Engineer: The target is an anti-sigma factor antagonist from Pseudonocardiaceae, possibly a single domain of it: MMSRMSSAEFQSLSIEVGQGPSGPVLSVRGEVDTVTAPELQAGVEQAMPGSGRVLVVDLSGVTFLSSAGLSVLVQAHQRAGEAGCEVRIVTNASTARVFQLTGLTETLRLFDSADAAREA

The starting binder is a nanobody, numbered sequentially along its chain: EVKLVESGGGLVQPGGSLRLSCAASGSLSDFLIIGWYRQTPGKQRDLVADITLTGDVSYGDSVKGRFTISRDNTKNTVYLQMNSLKPEDTAVYYCYGLSSELSDYWGQGTQVTVSS

Where does it sit?

Analyst: It lies across target helices carrying S67, R97, L101 and T102, and loops carrying S12, E31, D33 and F64. The binder's CDR1 and CDR2 face R97, L101 and T102, while CDR3 reaches S66, S67 and F64. Its framework also packs against F64 and meets the target's acidic E31 and D33. All the structures and outcomes here are computed from a modelled interface, with nothing measured.

Engineer: Each trial is compared with the incumbent, the best design so far. What does V57P in the binder's CDR2 do?

Analyst: The predicted effect is positive, and P57 is carried forward. Valine and proline both merely graze target R97, so the contacts don't explain the gain. Proline restricts the backbone and may steady this stretch of CDR2.

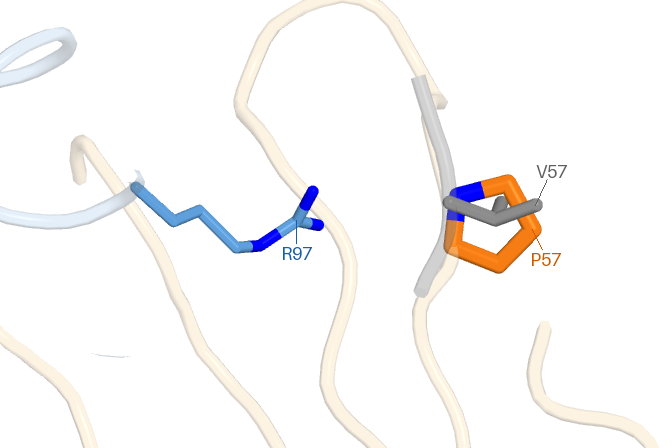
V57P is shown near target R97, with the old side chain gray, the new one orange and target residues blue. In every panel, a dashed line is a polar contact in that particular model; the discussion ignores those that don't recur across predictions.

Engineer: And S58F, next door?

Analyst: That has a neutral predicted effect, so S58 stays. Serine rests against target R97, and phenylalanine extends the contact to A93. The ring covers more of the helix, with no evident benefit in this setting.

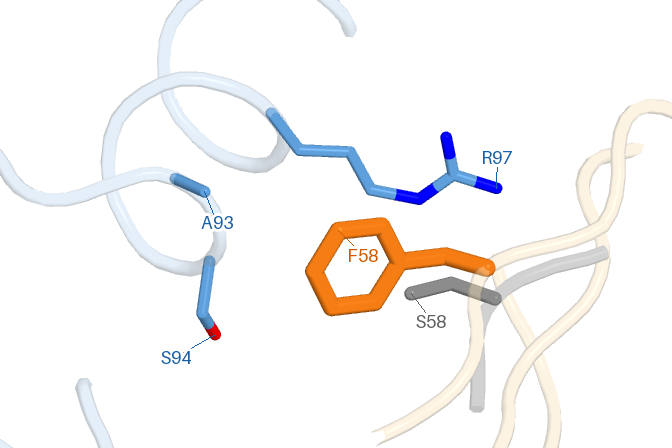
S58F is shown with target A93, S94 and R97.

Engineer: What about D56Q, also in CDR2?

Analyst: The predicted effect is negative, and the incumbent keeps D56. In this model, the aspartate forms a salt bridge with target R97 and hydrogen-bonds to it through its backbone. Glutamine retains the backbone bond but has no charge to offer, which probably accounts for the setback.

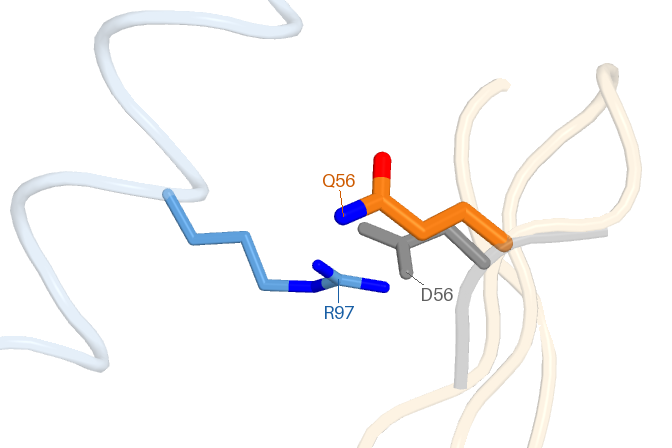
D56Q is shown beside target R97.

Engineer: How does I33A in CDR1 fare with L102W in CDR3?

Analyst: Together they have a negative predicted effect, and neither is kept. Binder I33 packs against target R97 and L101, whereas alanine reaches only L101. Tryptophan preserves leucine's backbone hydrogen bond to target S67 and its contact with T102, and adds L70, V74 and L104. Meanwhile, binder T52 loses L101. Weaker packing around R97 and L101 may outweigh the ring's wider reach, though either replacement could be responsible.

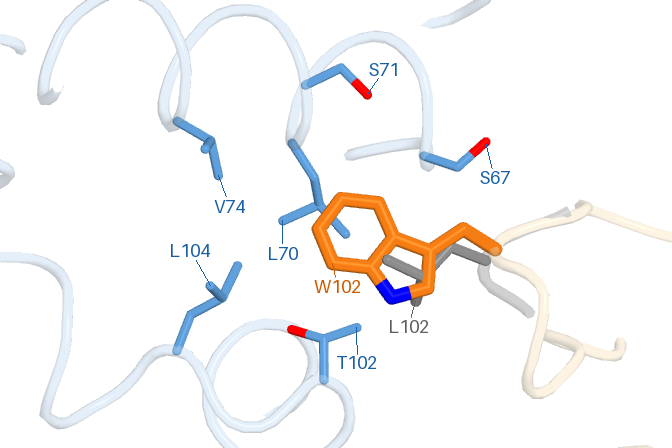
L102W is shown among target S67, L70, V74, T102 and L104.

Engineer: Suppose I33L comes with T52S in CDR2.

Analyst: This pair becomes the incumbent, with a positive predicted effect. Binder L33 gives up isoleucine's contact with target R97 but stays against L101. Binder S52 touches L101 just as threonine does. No new contact explains the improvement. Both replacements remove a branch close to the backbone, which might ease the fit around L101, but their contributions can't be separated.

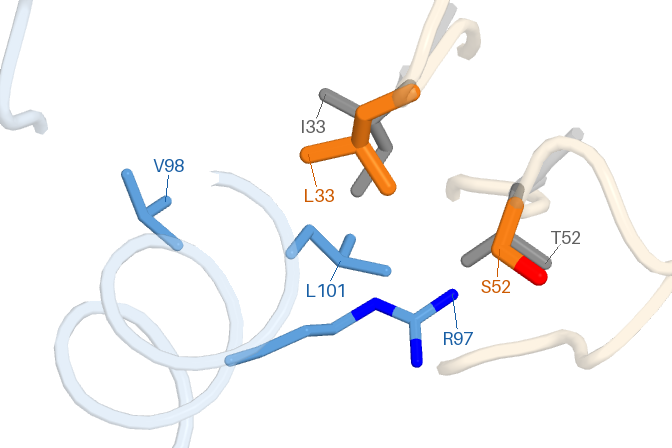
I33L and T52S are shown with target R97, V98 and L101.

Engineer: What happens with L33D and S52Q at those same positions?

Analyst: The predicted effect is strongly negative, so L33 and S52 remain. Both normally lie against target L101, but this variant can't be placed reliably on the target, leaving no new contacts to interpret. A charge and a longer polar side chain plausibly make poor neighbours for that hydrophobic leucine.

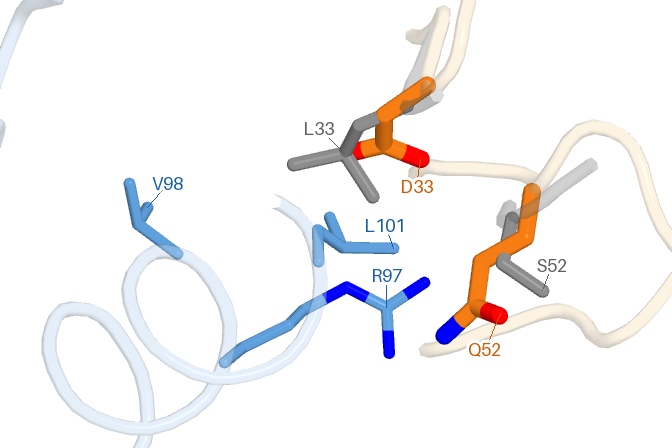
L33D and S52Q are shown with target R97, V98 and L101.

Engineer: What does Y96I do, at the base of CDR3?

Analyst: It has a large negative predicted effect and is dropped. Both residues touch target F64, so the presence of a contact doesn't explain the difference. Tyrosine's broad ring may fit alongside binder Y37 and W106 around that phenylalanine in a way a branched aliphatic side chain cannot.

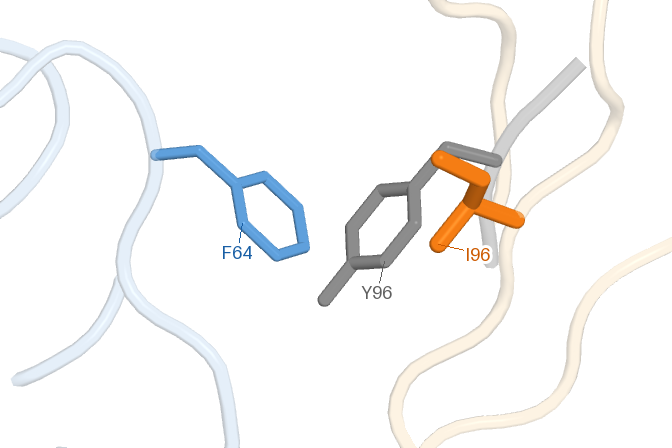
Y96I is shown beside target F64.

Engineer: How about L33D combined with L102Y?

Analyst: The incumbent stands, as the predicted effect is sharply negative. Binder D33 still touches target L101 and gains a salt bridge to R97. Binder Y102 keeps the contacts with target S67 and T102, adding a hydrogen bond to T102's backbone. However, binder S52 loses L101. The new polar bonds may not repay the cost of stripping water from a charge beside a hydrophobic surface. That would fit both trials containing L33D, although neither isolates it.

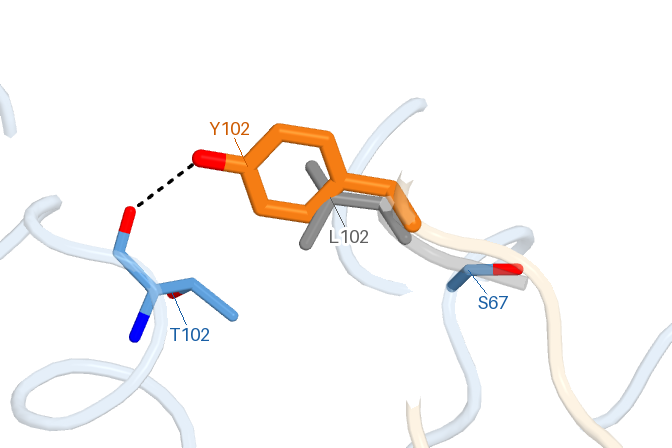
L102Y is shown with target S67 and T102.

Engineer: And I51R in CDR2?

Analyst: The predicted effect is heavily negative, and I51 stays. Both side chains only brush target R97, so the contacts say little. This isoleucine usually points into a nanobody's core, where arginine could disturb the support for CDR2. Repulsion from R97 is another possibility.

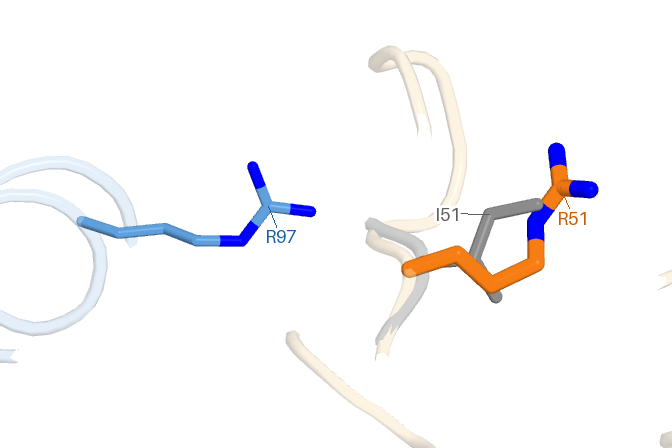
I51R is shown near target R97.

Engineer: What comes of L32V in CDR1 together with L102S?

Analyst: A negative predicted effect, so both leucines are retained. In the incumbent, each packs against target T102. Valine loses that contact and only skims target L101, while serine keeps just the backbone hydrogen bond to S67. Binder Q44 gains a hydrogen bond to target T63. Shortening both side chains seems to leave T102 uncovered, at a cost that the new bond doesn't offset.

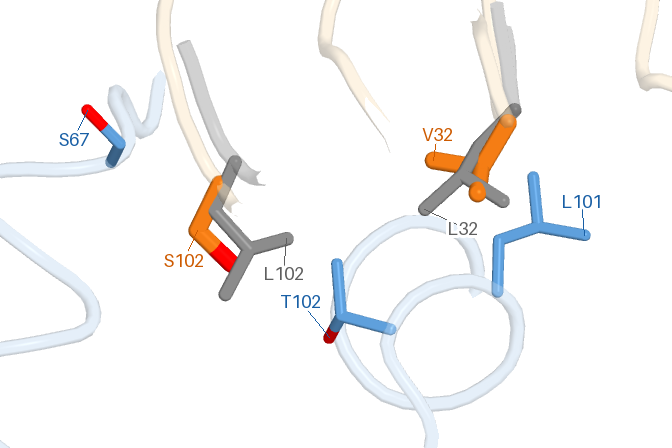
L32V and L102S are shown with target S67, L101 and T102.

Engineer: Take D50S with S58V, both in CDR2.

Analyst: Their predicted effect is severely negative, and neither is adopted. In the incumbent, binder D50 forms a salt bridge with target R97, and S58 rests against the same arginine. The variant has no dependable modelled position on the target. Losing the acid is a natural suspect, since serine can't pair with R97's charge, but the valine may contribute too.

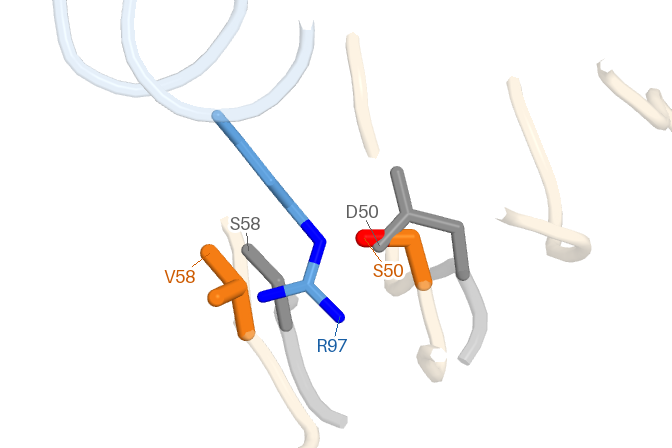
D50S and S58V are shown near target R97.

Engineer: What if S52Q is paired with P57L?

Analyst: The predicted effect is negative by a wide margin, and the incumbent is unchanged. Binder Q52 still meets target L101, while L57 lacks even proline's light touch on R97. Elsewhere, binder L32 loses target T102, Q44 loses its hydrogen bond to the backbone of target S12, and D56 loses its backbone bond to R97. Such scattered losses suggest that the whole binder shifts, perhaps through crowding at 52, a looser backbone at 57, or both.

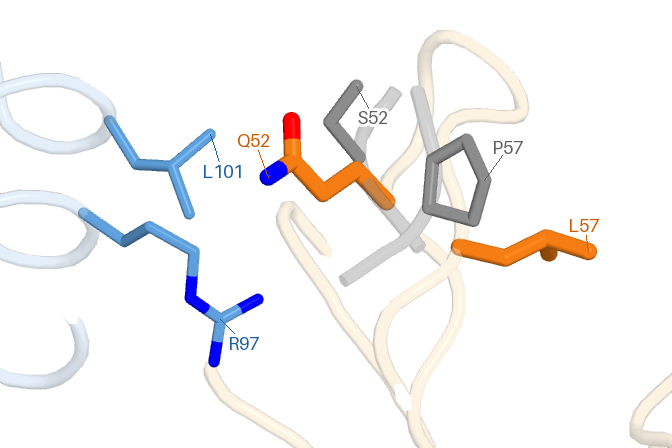
S52Q and P57L are shown with target R97 and L101.

Engineer: How does S58E do?

Analyst: Here the predicted effect is essentially neutral, and S58 is kept. Glutamate packs against target R97 as serine does and adds a salt bridge, while binder L32 picks up target L101. With binder D50 already paired to R97, another acid may have little to add.

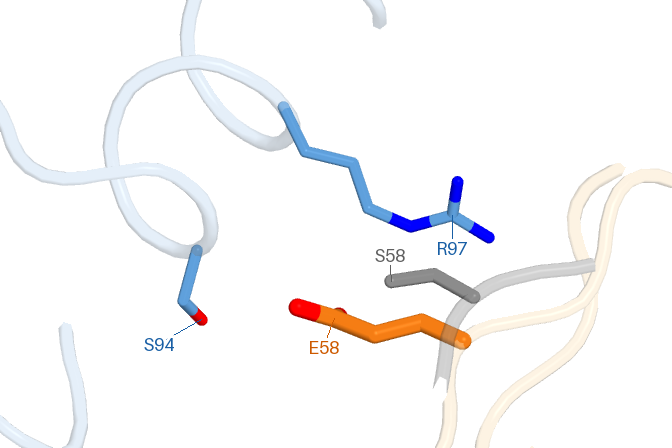
S58E is shown with target S94 and R97.

Engineer: And S58F together with L102I?

Analyst: The predicted effect is positive, and both enter the incumbent. Binder F58 extends serine's contact with target R97 to A93 and S94. Binder I102 stays against target T102 and packs on S67, replacing leucine's backbone hydrogen bond there. Binder L32 also gains target L101. Broader packing is a plausible explanation. S58F alone is neutral on an earlier incumbent, which hints at a role for isoleucine, but the background differs and L102I isn't tested alone.

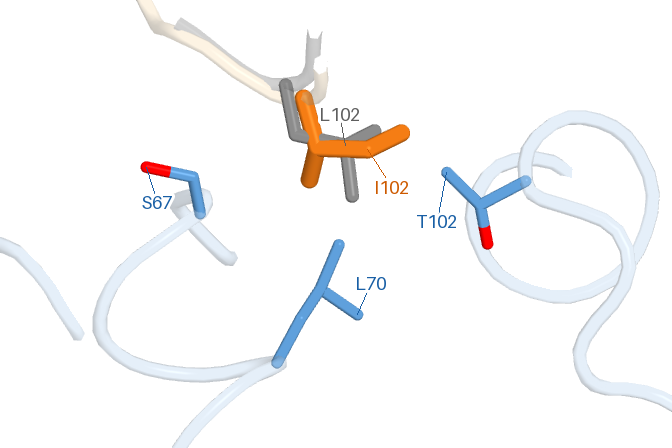
L102I is shown with target S67, L70 and T102.

Engineer: What does S103I do in CDR3?

Analyst: The predicted effect is negligible, so S103 remains. Either side chain makes only glancing contact with target S67, and the added hydrophobic bulk apparently finds nothing to pack against.

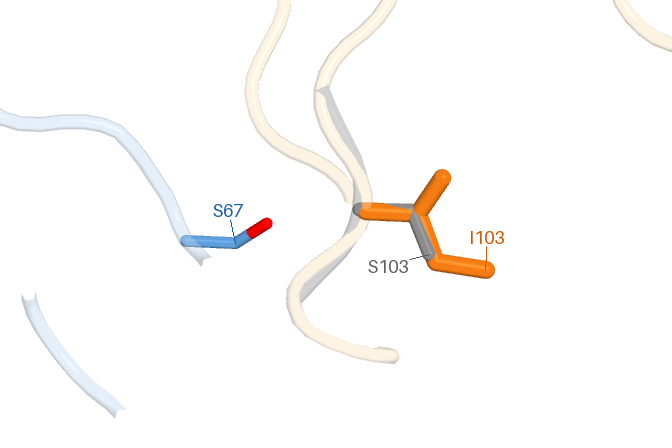
S103I is shown near target S67.

Engineer: What about F58G with Y96F?

Analyst: The pair is set aside, with a strongly negative predicted effect. Glycine gives up the ring's packing on target A93, S94 and R97, leaving only a faint touch on R97. Binder F96 still meets target F64 but lacks tyrosine's hydroxyl. Binder D50 gains packing on R97, while L32 loses target L101. Lost packing and a more flexible CDR2 could explain the result, but the hydroxyl may matter too.

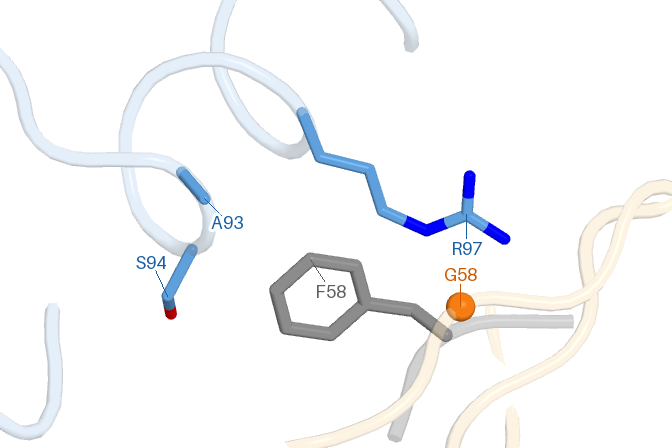
F58G is shown with target A93, S94 and R97.

Engineer: Which design comes out best overall?

Analyst: The one carrying I33L, T52S, V57P, S58F and L102I. Its predicted effect relative to the start is strongly positive, and its interface is modelled with confidence.

Its sequence is: EVKLVESGGGLVQPGGSLRLSCAASGSLSDFLLIGWYRQTPGKQRDLVADISLTGDPFYGDSVKGRFTISRDNTKNTVYLQMNSLKPEDTAVYYCYGLSSEISDYWGQGTQVTVSS

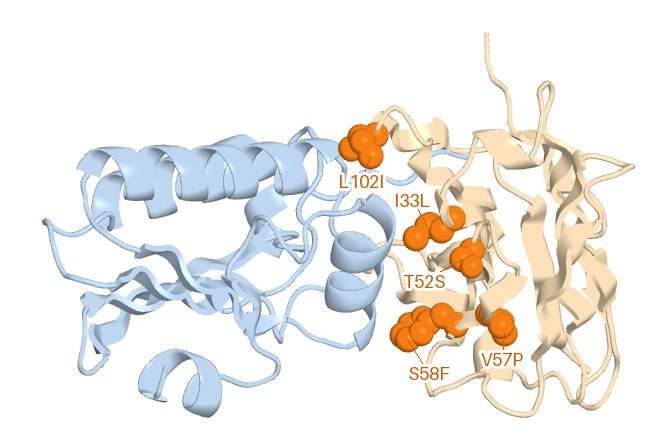
The whole final complex is shown with the target pale blue, the binder pale orange and the side chains that differ from the start as orange spheres.

Engineer: So what does this target want from a binder?

Analyst: Around target L101 and T102, the predictions favor medium-sized aliphatic side chains, namely binder L32, L33 and I102, with a small serine at 52. Near target R97, they favor acids at binder 50 and 56, although only D50 shows a salt bridge in the final model. Proline suits 57, and F58 covers the target helix, though its gain appears only together with L102I.

Target F64 is met by the aromatic binder residues Y37, Y96 and W106, with tyrosine favored over isoleucine at 96. Binder R45 pairs with target E31 and D33, Q44 hydrogen-bonds to the backbone of target S12, and D104 hydrogen-bonds to target S67. These polar contacts appear in both the starting and final models, but no replacement tests them.

The predictions disfavor arginine at binder 51 and glutamine at 56. On the weaker evidence of paired replacements, they also argue against aspartate or alanine at 33, glutamine at 52, removing the acid at 50, shrinking 32 or 58, and putting serine or a large ring at 102. They give no reason to add a salt bridge or extra bulk merely to make another contact.